# Tuning a minibinder against a bacterial toxin

The target is a toxin from Pseudomonadota, possibly just one domain of it: MPGFRLTPDAQTDLIEIRRFTIRQWSKAQSQKYLSELQQTIRLLAETPSLGKSRPDVGPNVLSFPCSSHVIYYVVYEQQLVVFGVLHKRMVPFNHLTVREAF

The starting binder has 93 residues: SDVPASATPSQRAAFRRHQRQFEMVARDYLRRYGRGPGATAPPADRLSPAEAEEWQRKLRAARLRLYQRDLPDPGLQRAFLRFQRRFLRRFAQ

Modelled complex:
Amino acid sequence: MPGFRLTPDAQTDLIEIRRFTIRQWSKAQSQKYLSELQQTIRLLAETPSLGKSRPDVGPNVLSFPCSSHVIYYVVYEQQLVVFGVLHKRMVPFNHLTVREAF
Amino acid sequence: SDVPASATPSQRAAFRRHQRQFEMVARDYLRRYGRGPGATAPPADRLSPAEAEEWQRKLRAARLRLYQRDLPDPGLQRAFLRFQRRFLRRFAQ
Repeated sequence: MPGFRLTPDAQTDLIEIRRFTIRQWSKAQSQKYLSELQQTIRLLAETPSLGKSRPDVGPNVLSFPCSSHVIYYVVYEQQLVVFGVLHKRMVPFNHLTVREAF
Repeated sequence: SDVPASATPSQRAAFRRHQRQFEMVARDYLRRYGRGPGATAPPADRLSPAEAEEWQRKLRAARLRLYQRDLPDPGLQRAFLRFQRRFLRRFAQ
């Protein structure tokens, strides 16, 4: 299987998304939403070039939308590295420029 | 139906799951970045016709590979490819 990794910041993003979605919907719907994000990340690990180049965020950064969120990632040492999962209304420069993407 | 009549219930469920995942991704991306009247991305971020065709080809190949891992049946794989091409025709200009 193609490999991927989530940085600690991206793991925190997913934990926060889980908490928010449980509050807004249900535990079952939250799990379905997180499963959709995970399946999208697996798709990107298969073919990273599906995303859009985001030089405004950083060198070699790619982004890919998934429902109300946007997945931010790079390819590092032949592995997909997700370093952010932000709500689509968030401005990525304000939240991602301090993060490590490896 | 897109699913061959010979598919078992388990194969049919897996096929439908991969269809939904493909439809979700393709619809969301092409509506956002396509050239149609409903596109939401800024004009500078929108796909040219050639870029859209290339992206669609990449998506079809990636989803087929993921589907093949779950369901290695060649007949189902051919049916899935036919579904992908038919679904994407709705975004052609």

The target's site combines a helical stretch from E36 to L50, strand residues F64 to C66, and nearby loops. The binder meets it with two helices and the loop between them. Binder V25, Y29, W55, L59 and L66 cover a hydrophobic patch made of target L43, L50, F64 and P65, while binder R65 and R69 form salt bridges with target E46.

Every structure and every change in binding here comes from computation, not experiment. Each step makes replacements in the baseline, the best binder so far, and is compared with it.

## 1. What do Q21M and A62Q do?

The pair ranks far worse, with no reliable bound structure. In the baseline, binder Q21 rests against target Q39, and A62 sits just clear of target L43, E46, T47 and L50. Glutamine may be too long for that pocket, though either replacement could be responsible.

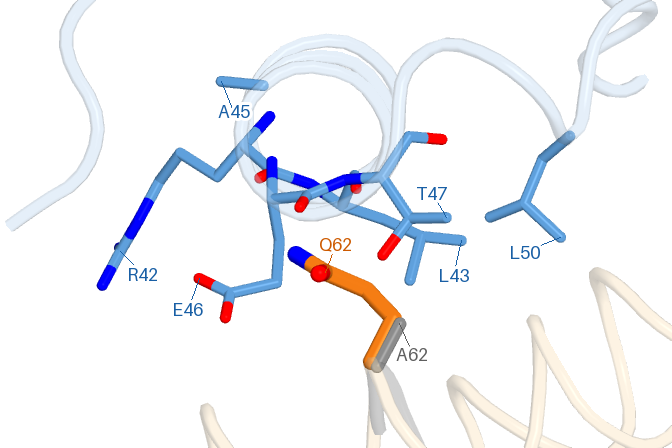
A62Q laid onto the baseline pose near target L43, E46, T47 and L50, with the old side chain gray, the new one orange and the target blue. The close-ups each come from a single predicted structure, whose polar contacts are dashed; some don't hold up in repeat predictions, and the text doesn't count them.

## 2. How do D28N, D45Q, A62N and L66M fare?

Predicted binding is much weaker, and the binder's placement becomes uncertain. Binder D28 starts at the fringe near target S67, D45 contacts target K52, and L66 leans on target L43. Removing a negative charge beside a lysine could hurt, as could putting a polar amide in A62's pocket.

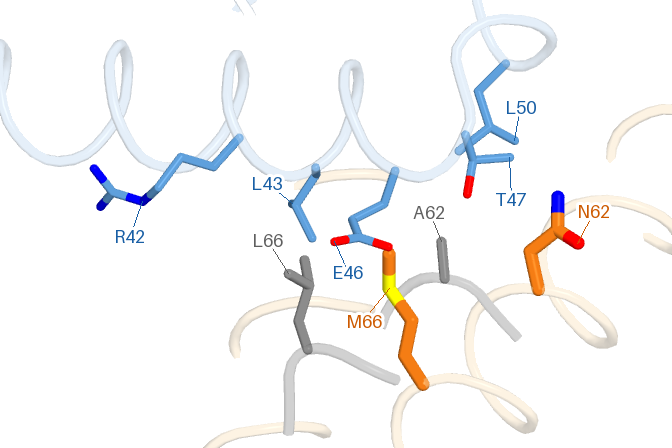
A62N and L66M near target R42, L43, E46, T47 and L50.

## 3. What happens with W55Y and L66F?

This variant scores far below the baseline and has no convincing pose. Binder W55 normally touches target L50 and F64 and hydrogen-bonds to the L50 backbone. Tyrosine probably cannot reproduce that geometry, and a rigid ring at binder position 66 may also fit poorly against target L43.

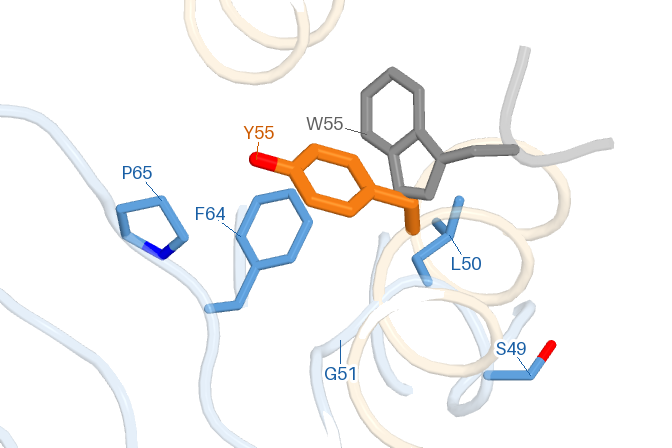
W55Y laid onto the baseline pose near target L50, F64 and P65.

## 4. What is the effect of V25N and R65M?

They are predicted to destabilize the complex severely, leaving its arrangement unclear. Asparagine puts a polar group where binder V25 meets the greasy target L43 and F64. Methionine cannot make binder R65's salt bridge to target E46 and is a poor substitute for its hydrogen bond to T47.

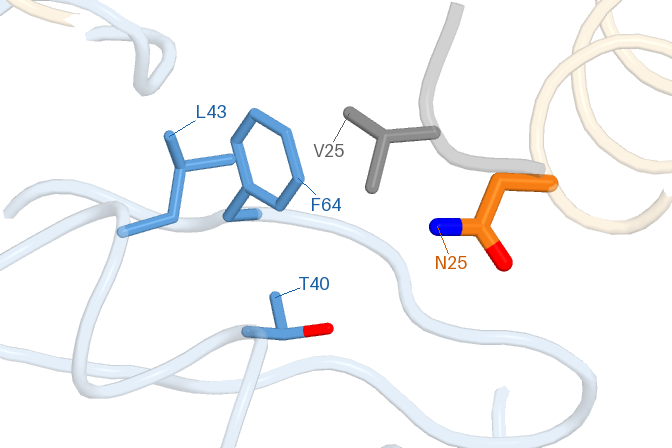
V25N laid onto the baseline pose near target T40, L43 and F64.

## 5. Where do Y29L, K58P, R65N and R69G lead?

They rank far worse, without a trustworthy pose. The binder gives up Y29's ring against target F64 and P65, K58's hydrogen bond to target S49, and both arginines facing target E46. Proline and glycine also tend to weaken helices, so there are many possible causes.

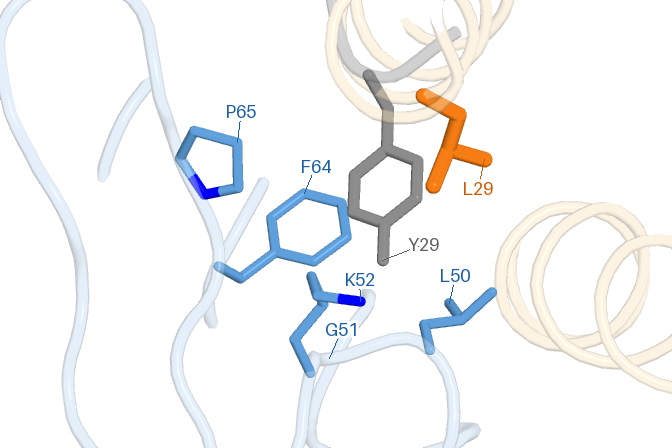
Y29L laid onto the baseline pose near target K52, F64 and P65.

## 6. What comes of D2S and R63M?

Predicted binding is stronger, and both replacements join the baseline. Binder position 2 has no lasting contact before or after. M63 touches target L43 as the arginine did, but without bringing a charge to a hydrophobic surface, which may help.

Elsewhere, binder Q21 gains a hydrogen bond to the target Q39 backbone, and K58 loosens against target S49 while keeping its hydrogen bond.

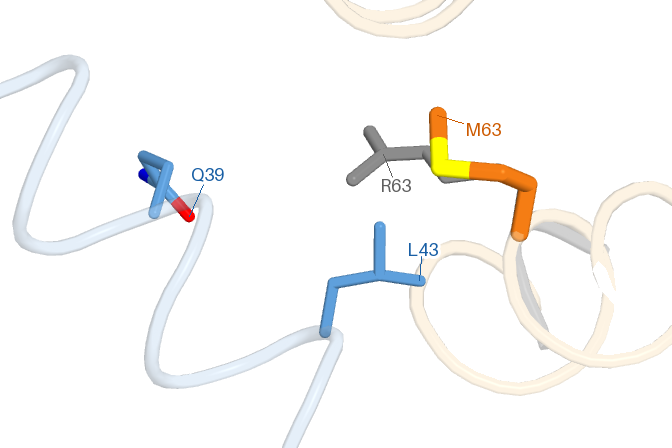
R63M near target Q39 and L43.

## 7. How does the binder respond to K58R and L59A?

It scores below the baseline. Binder R58 only grazes target S49 and L50, losing the lysine's hydrogen bond to S49. A59 hardly reaches target L50, which the leucine now covers in the baseline. Either loss could explain the drop.

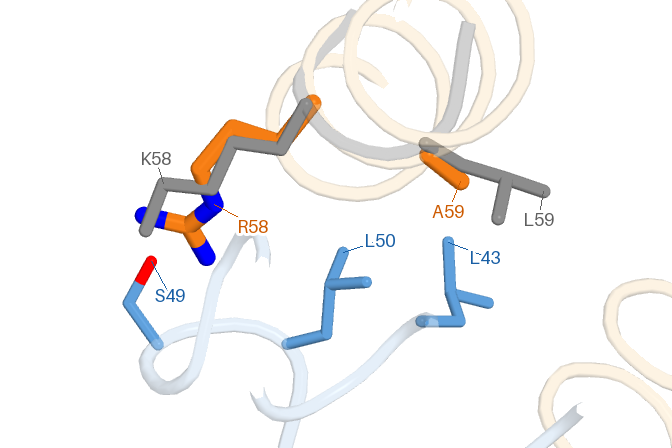
K58R and L59A near target L43, S49 and L50.

## 8. What about K58R with A62P?

The combination is predicted to be strongly deleterious, and no dependable pose emerges. It again replaces the lysine that bonds to target S49. The fall is steeper than in step 7, which casts suspicion on binder P62: proline lacks the backbone NH a helix needs and may distort this one beside target L43.

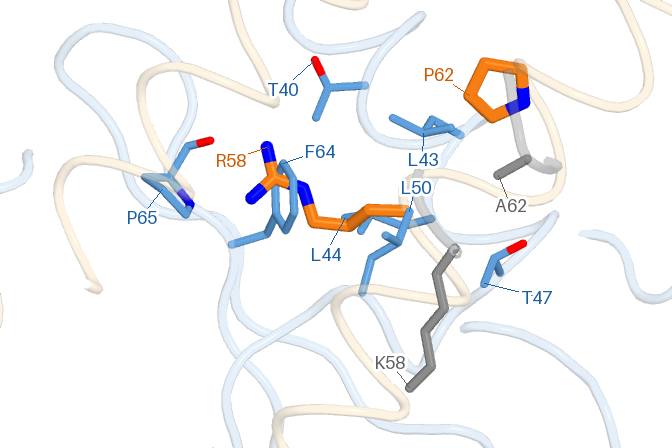
A62P and K58R laid onto the baseline pose near target L43, T47 and L50.

## 9. What do D28L and Y33W change?

They are predicted to be roughly neutral, so the baseline stays. Binder L28 trades the aspartate's hydrogen bond with the target S67 backbone for contact with target F64 and C66. W33 keeps the tyrosine's contact with target K52 and spreads onto S63, F64 and P65.

Binder M24 and R32 also gain contacts, while Q21, Y29 and D45 lose some. The gains and losses may simply cancel.

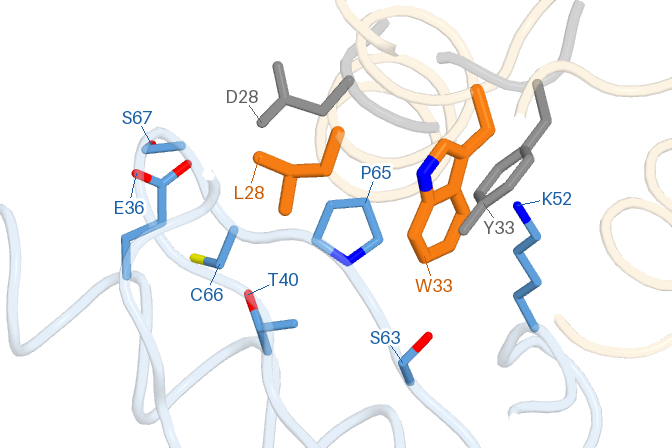
Y33W and D28L near target K52, S63, P65, C66 and S67.

## 10. How do Y33K and D45N compare?

Predicted binding is weaker. Binder K33 puts a positive charge near target K52, where the tyrosine lay against it. N45 drifts almost out of reach of the same lysine, losing the aspartate's backbone hydrogen bond. Both changes plausibly make the binder less welcoming to K52.

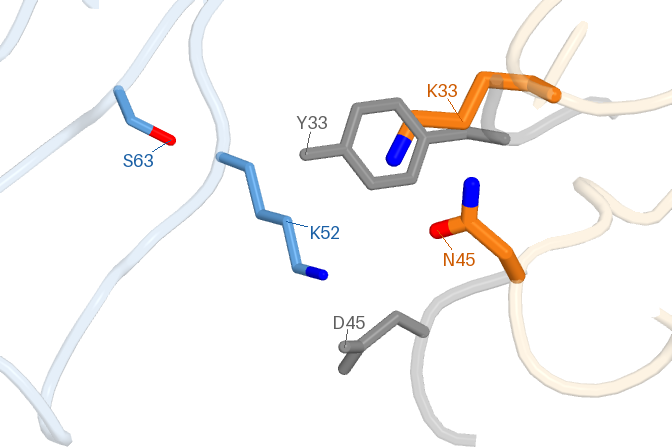
Y33K and D45N near target K52 and S63.

## 11. What follows from Q21F and F83Y?

The pair is predicted to stabilize the complex and is carried forward. Binder F21 gives up the glutamine's hydrogen bond to the target Q39 backbone and lays its ring across target Q39, T40 and L43. Position 83, in the binder's third helix, makes no stable contact either way. Wider hydrophobic coverage is the likelier explanation, though Q21F is not tested alone.

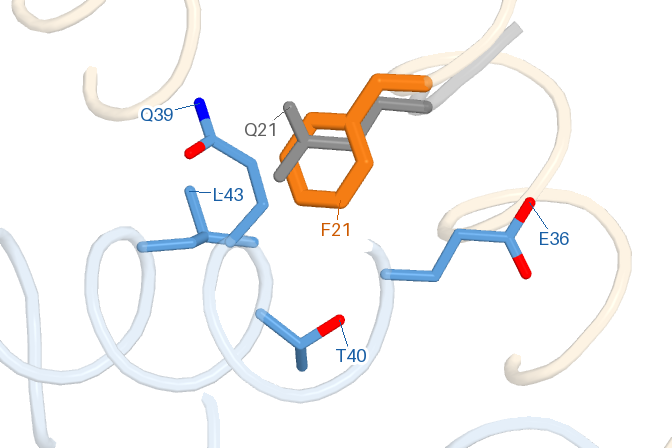
Q21F near target E36, Q39, T40 and L43.

## 12. What results from K58M, R65K, L66W and R69I?

The set ranks worse. Binder M58 touches target T47 and S49 but loses the hydrogen bond to S49. K65 keeps a salt bridge to target E46 but not the bond to T47, and W66 contacts target R42 and L43 instead of L43 and E46.

Binder I69 loses its hold on the target, and D45 swaps a salt bridge with target K52 for a backbone hydrogen bond. The new hydrophobic contacts apparently do not repay these polar losses.

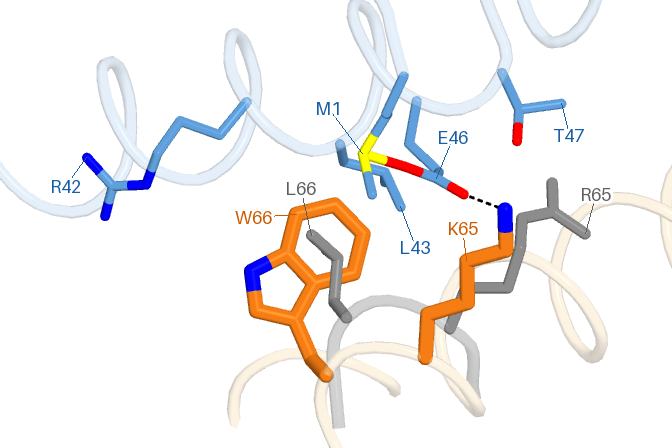
L66W and R65K near target R42, L43, E46 and T47.

## 13. How do R32E and M63R play out?

The variant scores below the baseline, for reasons the contacts do not reveal. Binder position 32 only brushes target P65 with either charge, and position 63 touches target L43 in both versions. Together with step 6, this hints that arginine is unfavorable at 63.

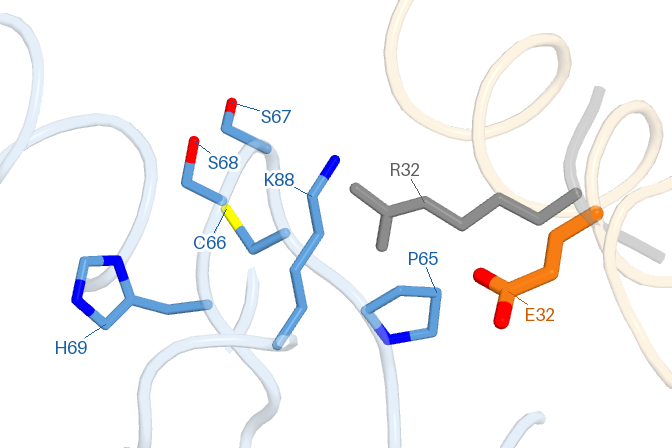
R32E near target P65, C66, S67 and K88.

## 14. What do F21I, Y29Q, Y33D and R69E do together?

Predicted binding is far weaker, with no credible pose. The binder loses the rings that cover target L43, F64, P65 and K52. It also trades R69's salt bridge for a negative charge that probably repels target E46. No single replacement can be blamed.

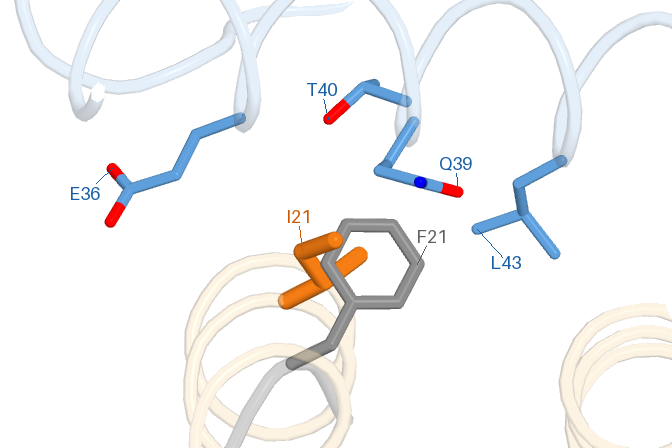
F21I near target Q39, T40 and L43.

## 15. What happens with S10A, M63A, Y67F and Q84M?

They are predicted to be beneficial, and all four enter the baseline. Binder positions 10, 67 and 84 make no persistent target contact before or after, and A63 largely withdraws from target L43.

Meanwhile, binder A62 settles against target L43, K58 against L50, and R69 against M1. A smaller residue at 63 may let the helix sit closer, and alanine favors helices, but the contributions cannot be separated.

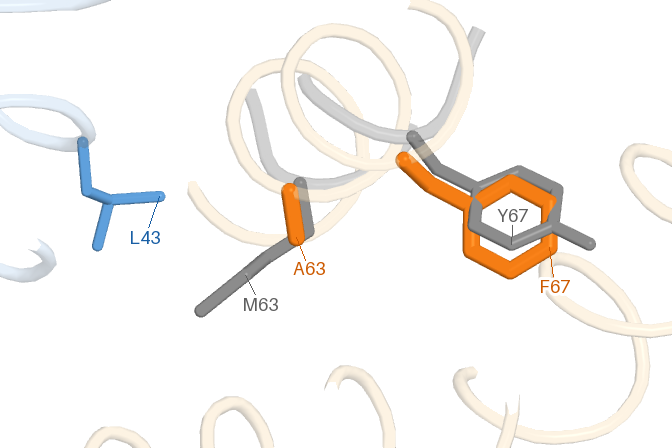
M63A and Y67F with target L43.

## 16. How do H18V and A62L fare?

They rank far worse. Binder V18 loses the histidine's glancing contact with target Q39, while L62 still touches target L43. Binder Y29 gains target G51, but F21 lets go of target T40, D45 of K52, and K58 of T47. This suggests that leucine wedges the surfaces apart, consistent with the other replacements for A62.

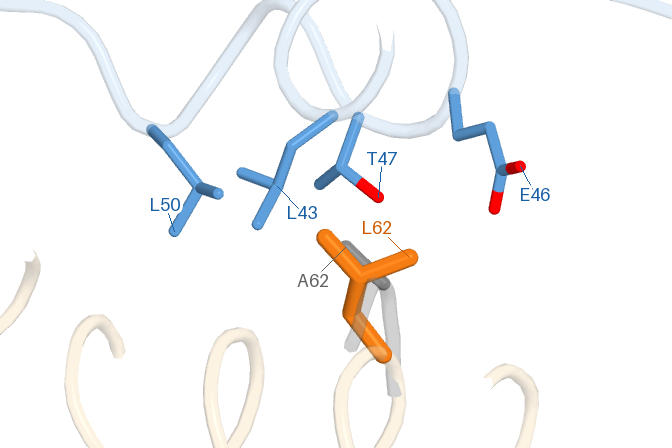
A62L near target L43, E46, T47 and L50.

## 17. What is the effect of D28M and R32K?

Predicted binding is about the same, and neither is kept. Binder M28 exchanges the hydrogen bond to the target S67 backbone for contact with target P65 and C66. K32 loses the arginine's faint touch on target P65. As in step 9, position 28 seems to accept either kind of interaction.

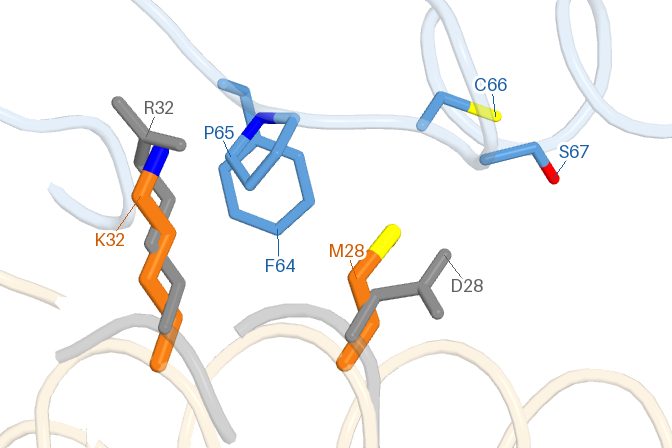
D28M and R32K near target F64, P65, C66 and S67.

## 18. Where do R65F and R69I lead?

The variant scores far below the baseline, and its position on the target is unresolved. Binder R65 normally lies against target E46, while R69 forms a salt bridge with E46 and touches target M1. Hydrophobic replacements probably leave that glutamate without a charged partner.

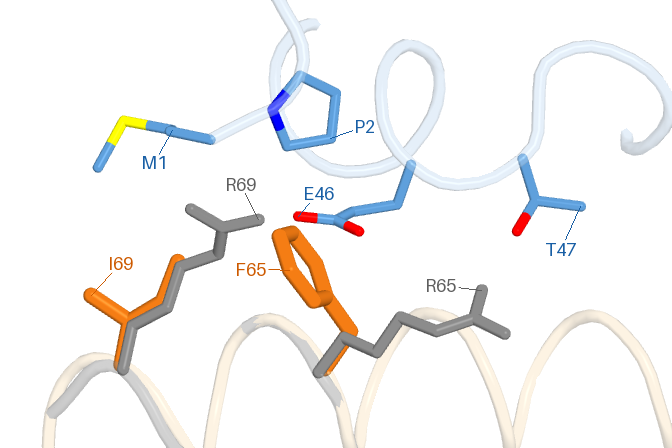
R65F and R69I laid onto the baseline pose near target M1, P2, E46 and T47.

## The final design

The best design comes from step 15. It carries D2S, S10A, Q21F, R63A, Y67F, F83Y and Q84M, ranks far better than the start, and has a confidently predicted interface.

Its sequence is: SSVPASATPAQRAAFRRHQRFFEMVARDYLRRYGRGPGATAPPADRLSPAEAEEWQRKLRAAALRLFQRDLPDPGLQRAFLRYMRRFLRRFAQ

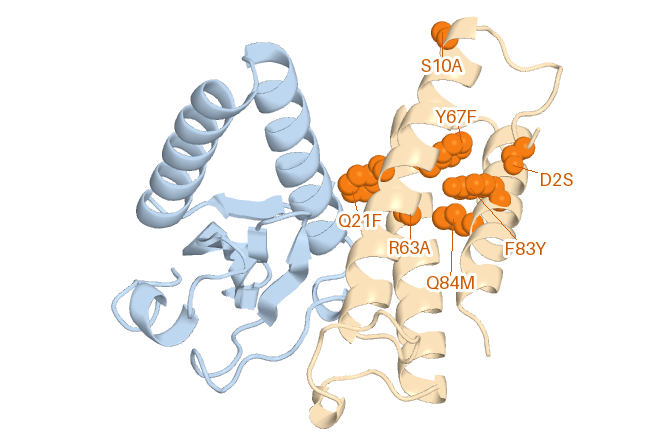
The final complex, with the target pale blue, the binder pale orange and side chains that differ from the start as orange spheres.

## What this target wants

Every step changes several residues, so preferences at single positions are inferences. The predictions favor hydrophobic cover for target L43, L50, F64 and P65. The binder supplies it with aromatic rings at 21, 29 and 55 and aliphatic side chains at 25, 59 and 66, with W55 also bonding to the target L50 backbone. Alanine looks best at binder 62, and it suits 63 too.

Around that core, the predictions favor matching polar partners: binder R65 and R69 for target E46, binder K58 for target S49, and binder D45 plus an aromatic ring at 33 for target K52. Binder position 28 appears tolerant.

They argue against anything larger than alanine at binder 62, arginine at 63, proline in the second helix, and polar residues on the hydrophobic patch. They also disfavor positive charge beside target K52 and the loss of positive charge beside target E46.